# Mutating a nanobody against a bacterial DUF2283 protein

Target, a bacterial DUF2283 domain-containing protein: MAEKLIFKYDREADILHIDKCLPYAEQESEEMGDDVVARLNPHTNEIENLEVLFFSARLLRNELLELPVIAEFQFAGRQVSGLAGH

Starting nanobody (VHH): QVQLVESGGGLVQAGGSLRLSCAVSGRTSSTYAVGWFRQAPGKEREFVATIYWKGSKALYADSVKGRFTISRDTAKNMVFLQMNSLKIEDTALYYCAVAEAGSYGYYSRPEYYNYWGQGTQVTVSS

Computed backbone of the complex, before any changes:
């Protein structure tokens, strides 16, 4: 099934969540630099969640907001699903 | 199950400092984050700070940024809250809380956390 990215902002903690799936107990986590934390699939090592810390401060700077990841975008909105690639 | 014991609360003058401790014991293998919350009489529990259990990154409520520092000692399964430049409005019962890796929600909300301590009182006097 295709998985859409879900964005969730936690205003009080100032963290942006970017999720491919709901968090689950078996995931591993890693600090990626630039105040980003990733949750990883324990079998494939694929990134499934990103947690972007100090998010509001990033938006106020006159600089690019960069995530330390490489991504592939696939359009999911015109058809009823396909699996997202690696 | 996870067990949490807070300590280090007390009476301190405004402008002073305190260091709170949270001993985390029991089955901690799925612990993802450890947070501090506080509750003043007649108020809801308020987010203070959270630290990732398997890392060094931390999150803070705006009201405590620059004054409070959360840290941990992984060898002893301890989490600390260093509170500097204390204000009268910091007076509250302070709780330590643990969120497991499968928890869903907001780090700033009590519902995200699965286990709670009994709390330690911090009283700031003028």
């Amino acid at each position: 099934m295709a998985e859409k990215l879900i964005f969730k902002y936690d205003r009080e903690a100032d963290i942006l969540h970017i999720d491919k799936c709901l968090p689950y107990a078996e995931q591993e986590s890693e600090e990626m630099g630039d105040d980003v934390v990733a949750r990883l699939n324990p079998h494939t090592n694929e990134i499934e969640n990103l947690e972007v810390l100090f998010f509001s401060a990033r938006l106020l700077r006159n600089e690019l907001l960069e995530l330390p990841v490489i991504a592939e975008f696939q359009f999911a909105g015109r058809q009823v699903s396909g699996l997202a690639g690696h | 199950q996870v067990q949490l014991v807070e300590s280090g609360g007390g009476l301190v003058q405004a402008g002073g400092s305190l260091r709170l401790s949270c001993a985390v014991s029991g089955r901690t293998s799925s612990t993802y984050a450890v947070g501090w919350f506080r509750q003043a009489p007649g108020k809801e529990r308020e987010f203070v700070a959270t630290i990732y259990w398997k890392g060094s990154k931390a999150l803070y409520a705006d009201s405590v940024k620059g004054r409070f520092t959360i840290s941990r000692d992984t060898a002893k399964n301890m989490v600390f809250l260093q509170m500097n430049s204390l204000k009268i409005e910091d007076t509250a019962l302070y709780y330590c809380a643990v969120a497991e890796a499968g928890s869903y929600g907001y780090y700033s909300r009590p519902e995200y956390y699965n286990y709670w301590g009994q709390g330690t009182q911090v009283t700031v006097s003028s």

The site lay mostly on the target's strands, where hydrophobic Ile15, Val37 and Leu53 sat among charged residues such as Lys8, Asp10, Glu31, Arg39 and Glu51. Loops added Glu12, Ala13, the stretch around Ala25, Asp35 and Phe54. The nanobody met this surface with all three CDRs and framework Phe47.

Every complex here was modeled, so the binding outcomes are predictions rather than measurements. Residues are numbered sequentially along each chain, without an antibody numbering scheme. Each step was compared with the working design, the best one up to that point.

## Step 1: S56N/A58T/L59M/Y106N

S56N/A58T/L59M/Y106N was predicted to hurt binding badly, leaving no reliable docked structure. In the binder's CDR2, Ser56 had hydrogen-bonded to target Glu31, Leu59 had rested against target Ile15 and Leu53, and Ala58 had been peripheral. CDR3 Tyr106 had covered target Lys8, Tyr9 and Asp10. Losing that ring may have mattered, but no single mutation could be blamed.

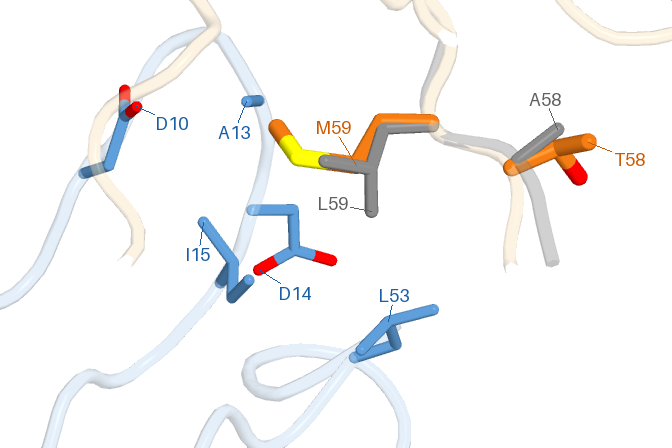
L59M and A58T overlaid on the earlier pose near target Ala13, Ile15 and Leu53, with old side chains gray, new ones orange and target residues blue. The close-ups each come from a single predicted structure, whose polar contacts are dashed; only those that persist from model to model count as bonds in the text.

## Step 2: S108T

According to the structural model, S108T sharply decreased binding, and the binder could not be placed with confidence. CDR3 Ser108 had hydrogen-bonded to target Asp10 through both backbone and side chain while touching Glu12. Threonine keeps the hydroxyl, so its extra methyl may have crowded the site or turned that hydroxyl away.

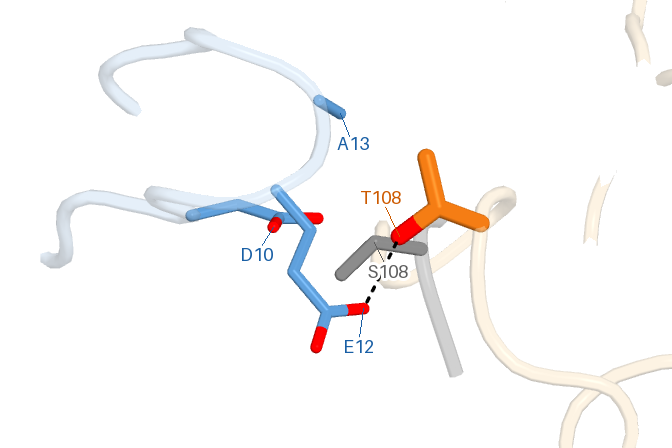
S108T with target Asp10, Glu12 and Ala13.

## Step 3: Y106R

With Y106R, the modeled complex seemed far more loosely bound and had no dependable arrangement. The binder's Tyr106 had offered a flat ring to the target strand from Lys8 to Asp10. Arginine could in principle pair with Asp10, but a flexible cation beside Lys8 was probably a poor substitute for that ring.

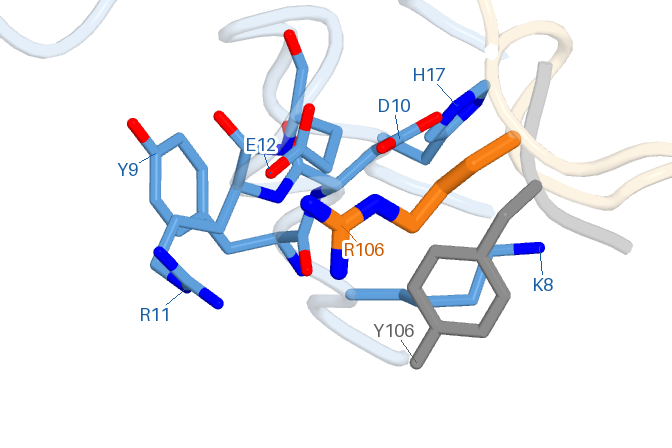
Y106R overlaid on the earlier pose, with target Lys8 through Glu12 and His17.

## Step 4: A101R

A101R was predicted to help binding. CDR3 Ala101 had touched target Ala25 and used its own backbone to hydrogen-bond to target Arg39. Arginine kept both contacts and added a hydrogen bond to the Ala25 backbone, plausibly because its long side chain could reach an exposed carbonyl. Elsewhere, binder Lys65 gained a salt bridge with target Asp14. This became the working design.

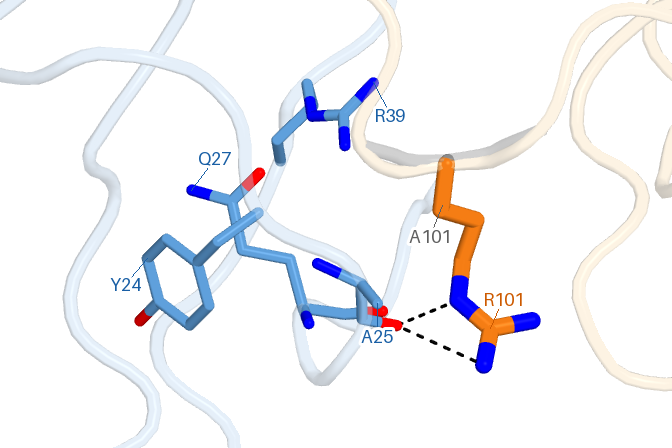
A101R with target Tyr24, Ala25, Gln27 and Arg39.

## Step 5: S29F/Y104P/Y106F/Y107L

In the structural model, S29F/Y104P/Y106F/Y107L increased binding, and all four mutations were carried forward. Binder position 29, in CDR1, made no lasting contact before or after. In CDR3, Pro104 only grazed target Leu22 and Pro23, where tyrosine had packed. Phe106 kept the ring against target Lys8 through Asp10 and also reached His17. Leu107 retained its backbone hydrogen bond to target Asp10 but gave up tyrosine's packing against Ile15 and His17 and its bond to Glu51.

Elsewhere, binder Lys54 gained a hydrogen bond to the backbone of target Ser29, and binder Leu59 met target Phe54. The Lys65 salt bridge disappeared, as did a bond from the binder's Gly105 backbone to target Lys8. These mixed changes did not clearly explain the gain, and no one mutation could take the credit.

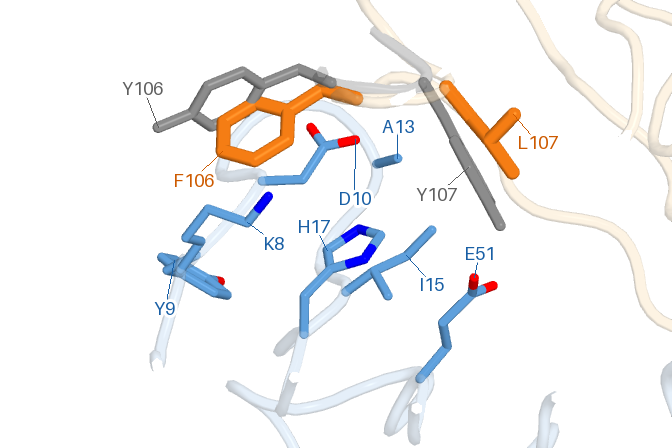
Y106F and Y107L with target residues including Lys8, Asp10, Ile15, His17 and Glu51.

## Step 6: G105D

With G105D, the predicted complex seemed much weaker, with no trustworthy docking. CDR3 Gly105 had only brushed target His17, so lost contacts explained little. The loop may have needed glycine's backbone freedom, or lacked room for a carboxylate.

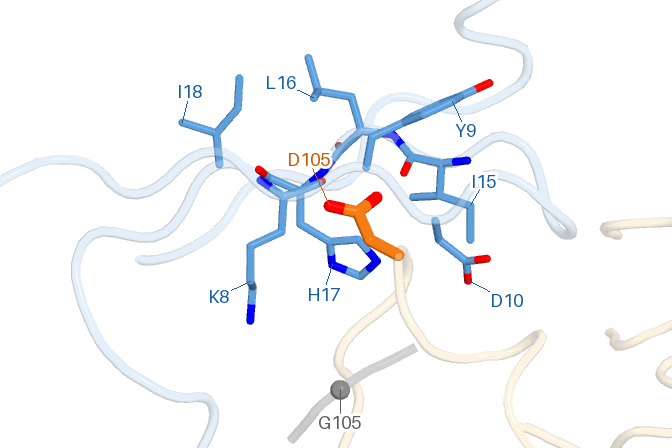
G105D overlaid on the earlier pose, with target Lys8 through Asp10 and Ile15 through Ile18.

## Step 7: A58T/R101F/G102S/P104Y

A58T/R101F/G102S/P104Y was expected to do serious harm to binding, and its position on the target was unresolved. Binder Ala58, Gly102 and Pro104 had made only glancing contact. Binder Arg101, however, had been hydrogen-bonding to the backbone of target Ala25 and Gln27, which a phenyl ring cannot do. That made R101F a suspect, though this step did not isolate it.

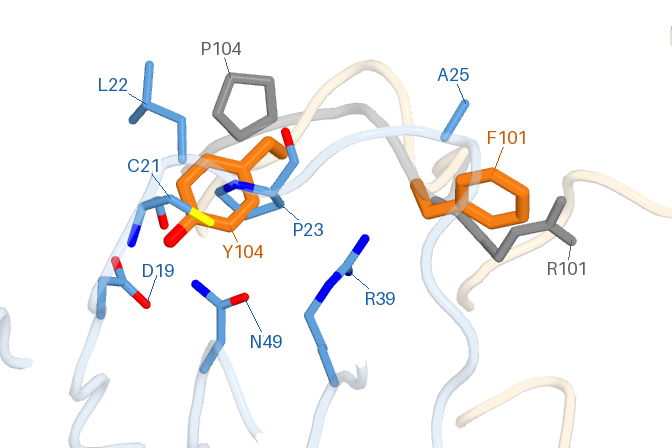
R101F and P104Y overlaid on the earlier pose near target Leu22, Pro23, Ala25 and Arg39.

## Step 8: L59I/G102N/F106M/S108K

According to the model, L59I/G102N/F106M/S108K greatly reduced binding, and no convincing complex emerged. Binder Leu59 had nestled against target Ala13, Ile15, Leu53 and Phe54, while Gly102 had skimmed the loop around target Ala25. The variant also removed the binder's ring at 106 and the serine hydroxyl that bonded to target Asp10. Either loss, or a poorer fit at 59 or 102, could have contributed.

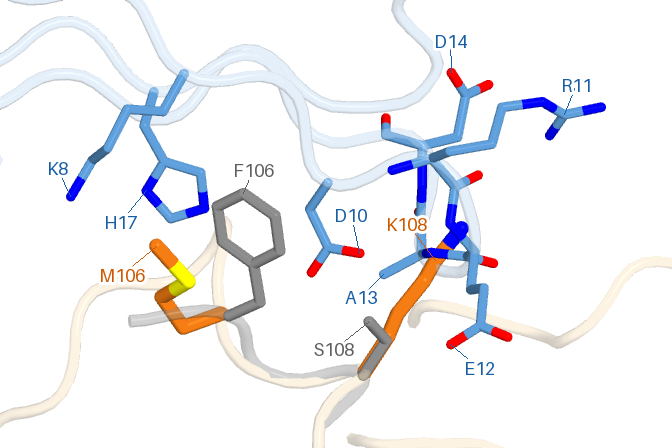
F106M and S108K overlaid on the earlier pose near target Lys8, Asp10, Glu12 and His17.

## Step 9: Y32N

With Y32N, the complex was predicted to be far less tightly bound and could not be modeled reliably. The binder's CDR1 Tyr32 had leaned against target Arg39 and Glu51 and hydrogen-bonded to the latter. Asparagine is polar too, but it probably lacked the reach and the flat face to do both jobs.

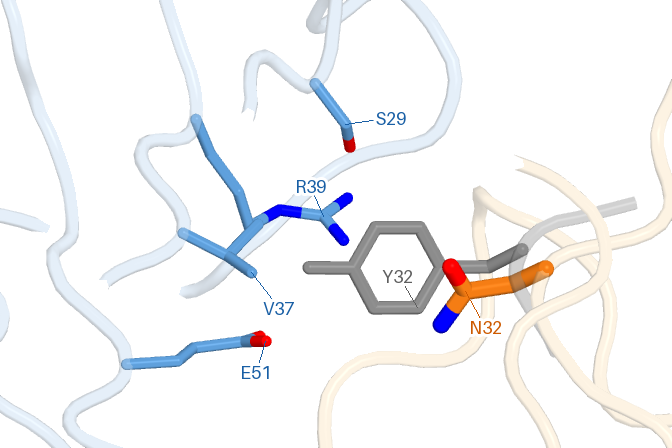
Y32N with target Ser29, Val37, Arg39 and Glu51.

## Step 10: Y32R

Y32R looked very damaging to predicted binding, again without a credible docked structure. Arginine had the length that asparagine lacked and might have paired with target Glu51, but it would also have brought positive charge next to target Arg39. Together, the two substitutions suggested that this charged pair preferred a neutral ring with a hydroxyl.

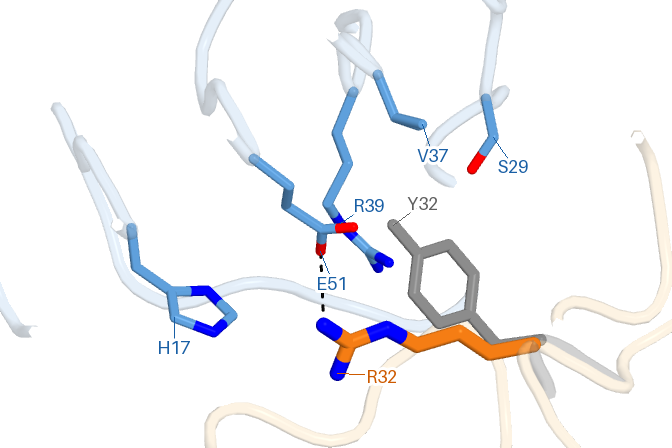
Y32R with target His17, Ser29, Val37, Arg39 and Glu51.

## Step 11: R101Q

The structural model had R101Q decreasing binding by a large margin. Glutamine still touched target Ala25, but the hydrogen bonds to the Ala25 and Gln27 backbone vanished, along with the one from the binder's backbone to target Arg39. Binder Leu59 also lost contact with target Ala13. Both arginine and the original alanine had kept the Arg39 bond, so glutamine may have shifted the loop as well as shortening the side chain.

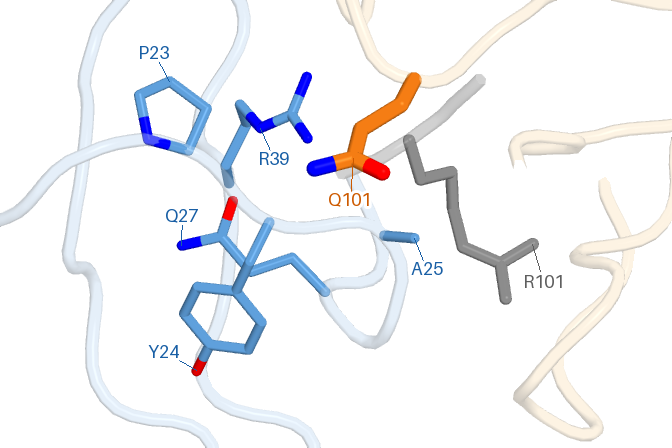
R101Q with target Pro23, Tyr24, Ala25, Gln27 and Arg39.

## Step 12: Y32K/Y52I/G55H/S56A

With Y32K/Y52I/G55H/S56A, the computed complex seemed far looser and its geometry was uncertain. Binder Tyr32 and CDR2 Tyr52 had both hydrogen-bonded to target Glu51, and Tyr52 had also covered Val37 and Leu53. Binder Gly55 had sat lightly against target Glu31, which the Ser56 backbone engaged. Removing both tyrosines was a plausible cause, though the other mutations could not be cleared.

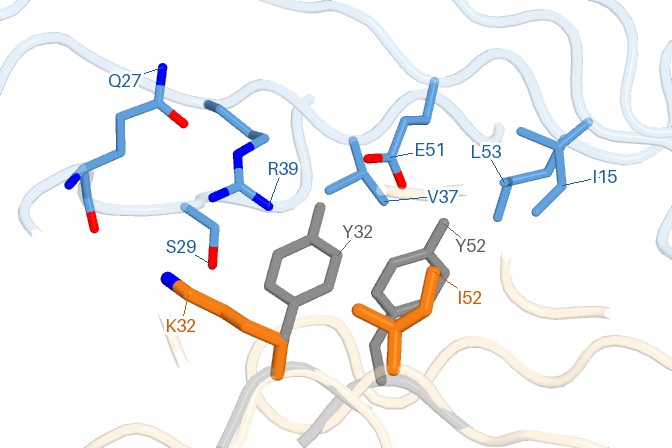
Y32K and Y52I overlaid on the earlier pose near target Val37, Arg39, Glu51 and Leu53.

## Step 13: S56D/L59S/F106Y/S108D

S56D/L59S/F106Y/S108D was predicted to impair binding severely, with no well-defined complex. Tyrosine at binder position 106 had been acceptable earlier, making the other mutations likelier causes. The new aspartates replaced serines that had faced target Glu31 and target Asp10 and Glu12, inviting charge repulsion. Serine at 59 also withdrew leucine's hydrophobic cover from target Ile15 and Leu53.

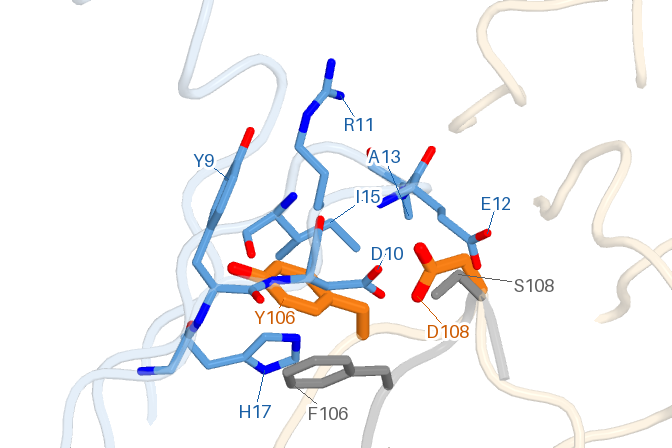
F106Y and S108D overlaid on the earlier pose near target Lys8, Asp10, Glu12 and His17.

## Step 14: R101F

According to the structural model, R101F alone cut binding drastically and left the docking unresolved. It could therefore have accounted for step 7. Phenylalanine could not replace the binder arginine's hydrogen bonds to the backbone of target Ala25 and Gln27. Since alanine had docked without them, the bulky ring probably also fitted poorly.

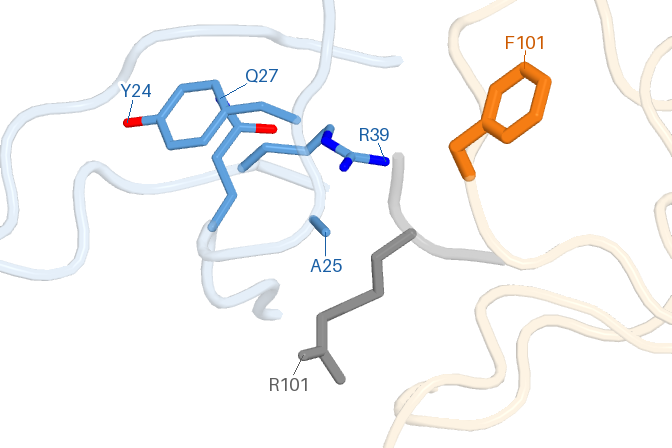
R101F overlaid on the earlier pose, with target Tyr24, Ala25, Gln27 and Arg39.

## Step 15: Y52R

With Y52R, the modeled complex seemed much more weakly bound, and no placement was convincing. Binder Tyr52 had laid its ring against target Val37 and Leu53 while hydrogen-bonding to Glu51. Arginine might have suited the glutamate, but its charged tip was likely a bad match for the hydrophobic neighbors.

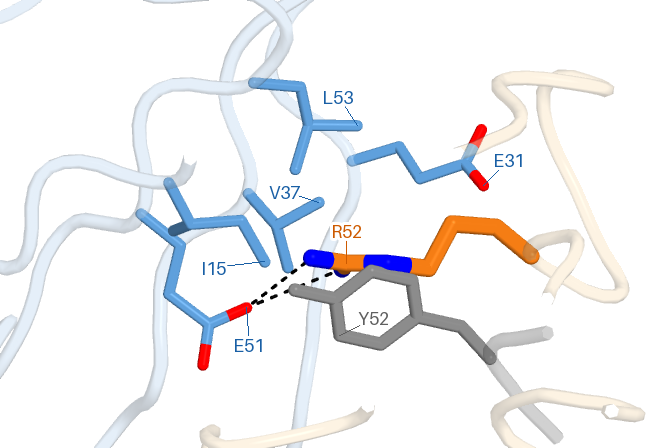
Y52R with target Ile15, Glu31, Val37, Glu51 and Leu53.

## Step 16: A99K

A99K was predicted to improve binding and joined the working design. Neither alanine nor lysine at this CDR3 position held a persistent contact with the target, although binder Leu107 now rested against target Ile15. Lysine may have adjusted the loop or complemented the target's overall negative charge, but the contacts did not establish a cause.

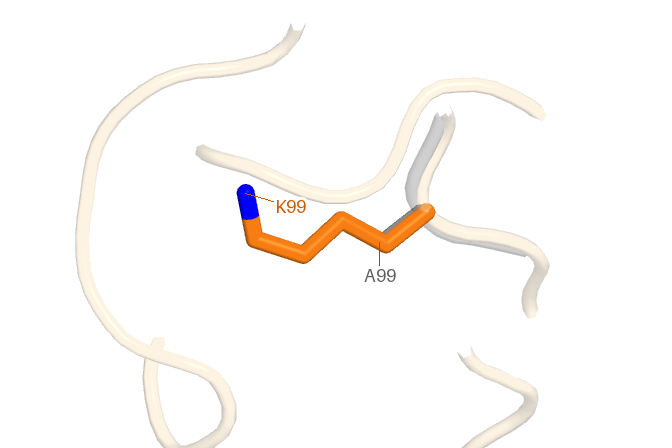
A99K, with no target residue close enough to be drawn.

## Step 17: K57Y/S103F/F106K/L107N

In the model, K57Y/S103F/F106K/L107N decreased binding steeply, leaving no dependable structure of the complex. CDR2 Lys57 had formed a salt bridge with target Asp35, touched Leu53 and bonded to Glu31 through its backbone. Tyrosine could not supply that charge. The binder also lost the Phe106 ring and Leu107's hydrophobic contact with target Ile15, and gained bulk at Ser103, which had just skirted target Pro23. These effects could not be separated.

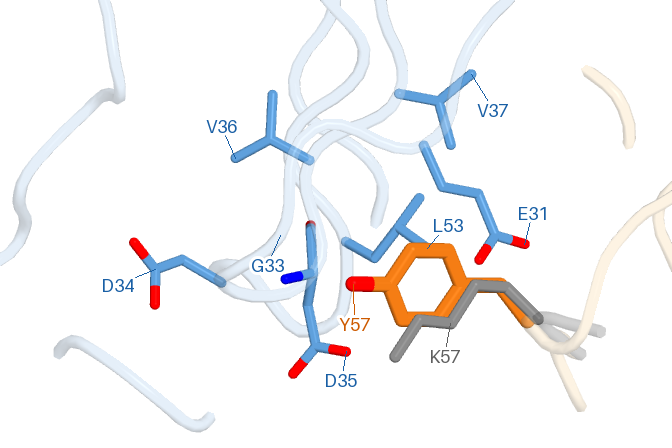
K57Y overlaid on the earlier pose near target Glu31, Asp35, Val37 and Leu53.

## Step 18: R109K

With R109K, the predicted complex seemed about as tightly bound as before, so the working design kept arginine. CDR3 Arg109 had made little contact with target Glu12, whereas lysine formed a salt bridge with it. Such a bridge may add little at the edge of an interface, where water competes for both charges.

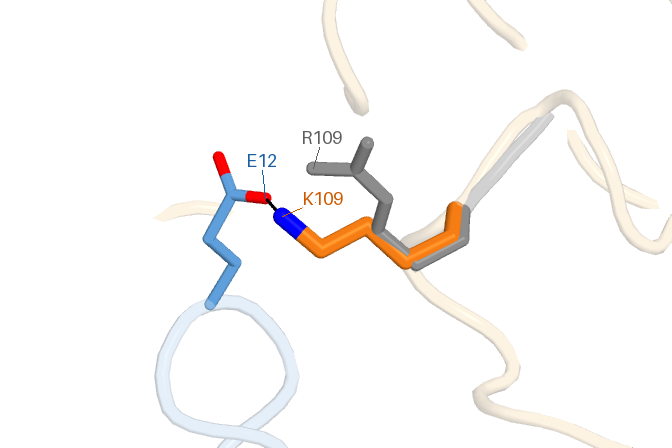
R109K with target Glu12.

## The final design and what the target wants

The best design came from step 16 and combined S29F/A99K/A101R/Y104P/Y106F/Y107L. It was predicted to bind far better than the starting nanobody, with a confidently modeled interface.

Final nanobody: QVQLVESGGGLVQAGGSLRLSCAVSGRTFSTYAVGWFRQAPGKEREFVATIYWKGSKALYADSVKGRFTISRDTAKNMVFLQMNSLKIEDTALYYCAVKERGSPGFLSRPEYYNYWGQGTQVTVSS

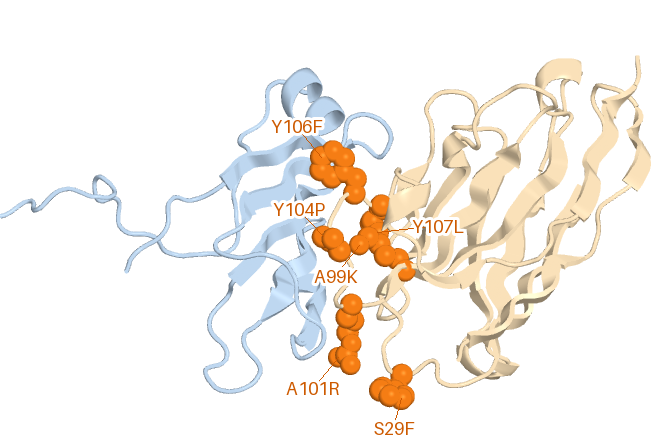
The whole final complex, with the target pale blue, the binder pale orange and side chains that differ from the start as orange spheres.

The predictions favored tyrosines at binder positions 32 and 52, each combining a ring for packing with a hydroxyl for target Glu51. In CDR3, they favored an aromatic residue at 106 over target Lys8 through Asp10, glycine at 105, and serine at 108 to hydrogen-bond to Asp10. Arginine did best at 101, where it engaged the backbone of target Ala25 and Gln27 and, in the final model, formed a salt bridge with Glu28. Lysine at 99 was favored without a direct contact.

The binder's hydrophobic Phe47, Leu59 and Leu107 covered target Ala13, Ile15, Leu53 and Phe54 between them. Its CDR2 held target Ser29 and Glu31 through hydrogen bonds, and Lys57 paired with Asp35. None of these binder positions was tested alone, so their exact preferences were less certain.

The predictions argued against replacing the interface rings with arginine, even beside acidic target residues. They also disfavored asparagine at 32, glutamine or phenylalanine at 101, aspartate at 105, and even threonine's extra methyl at 108.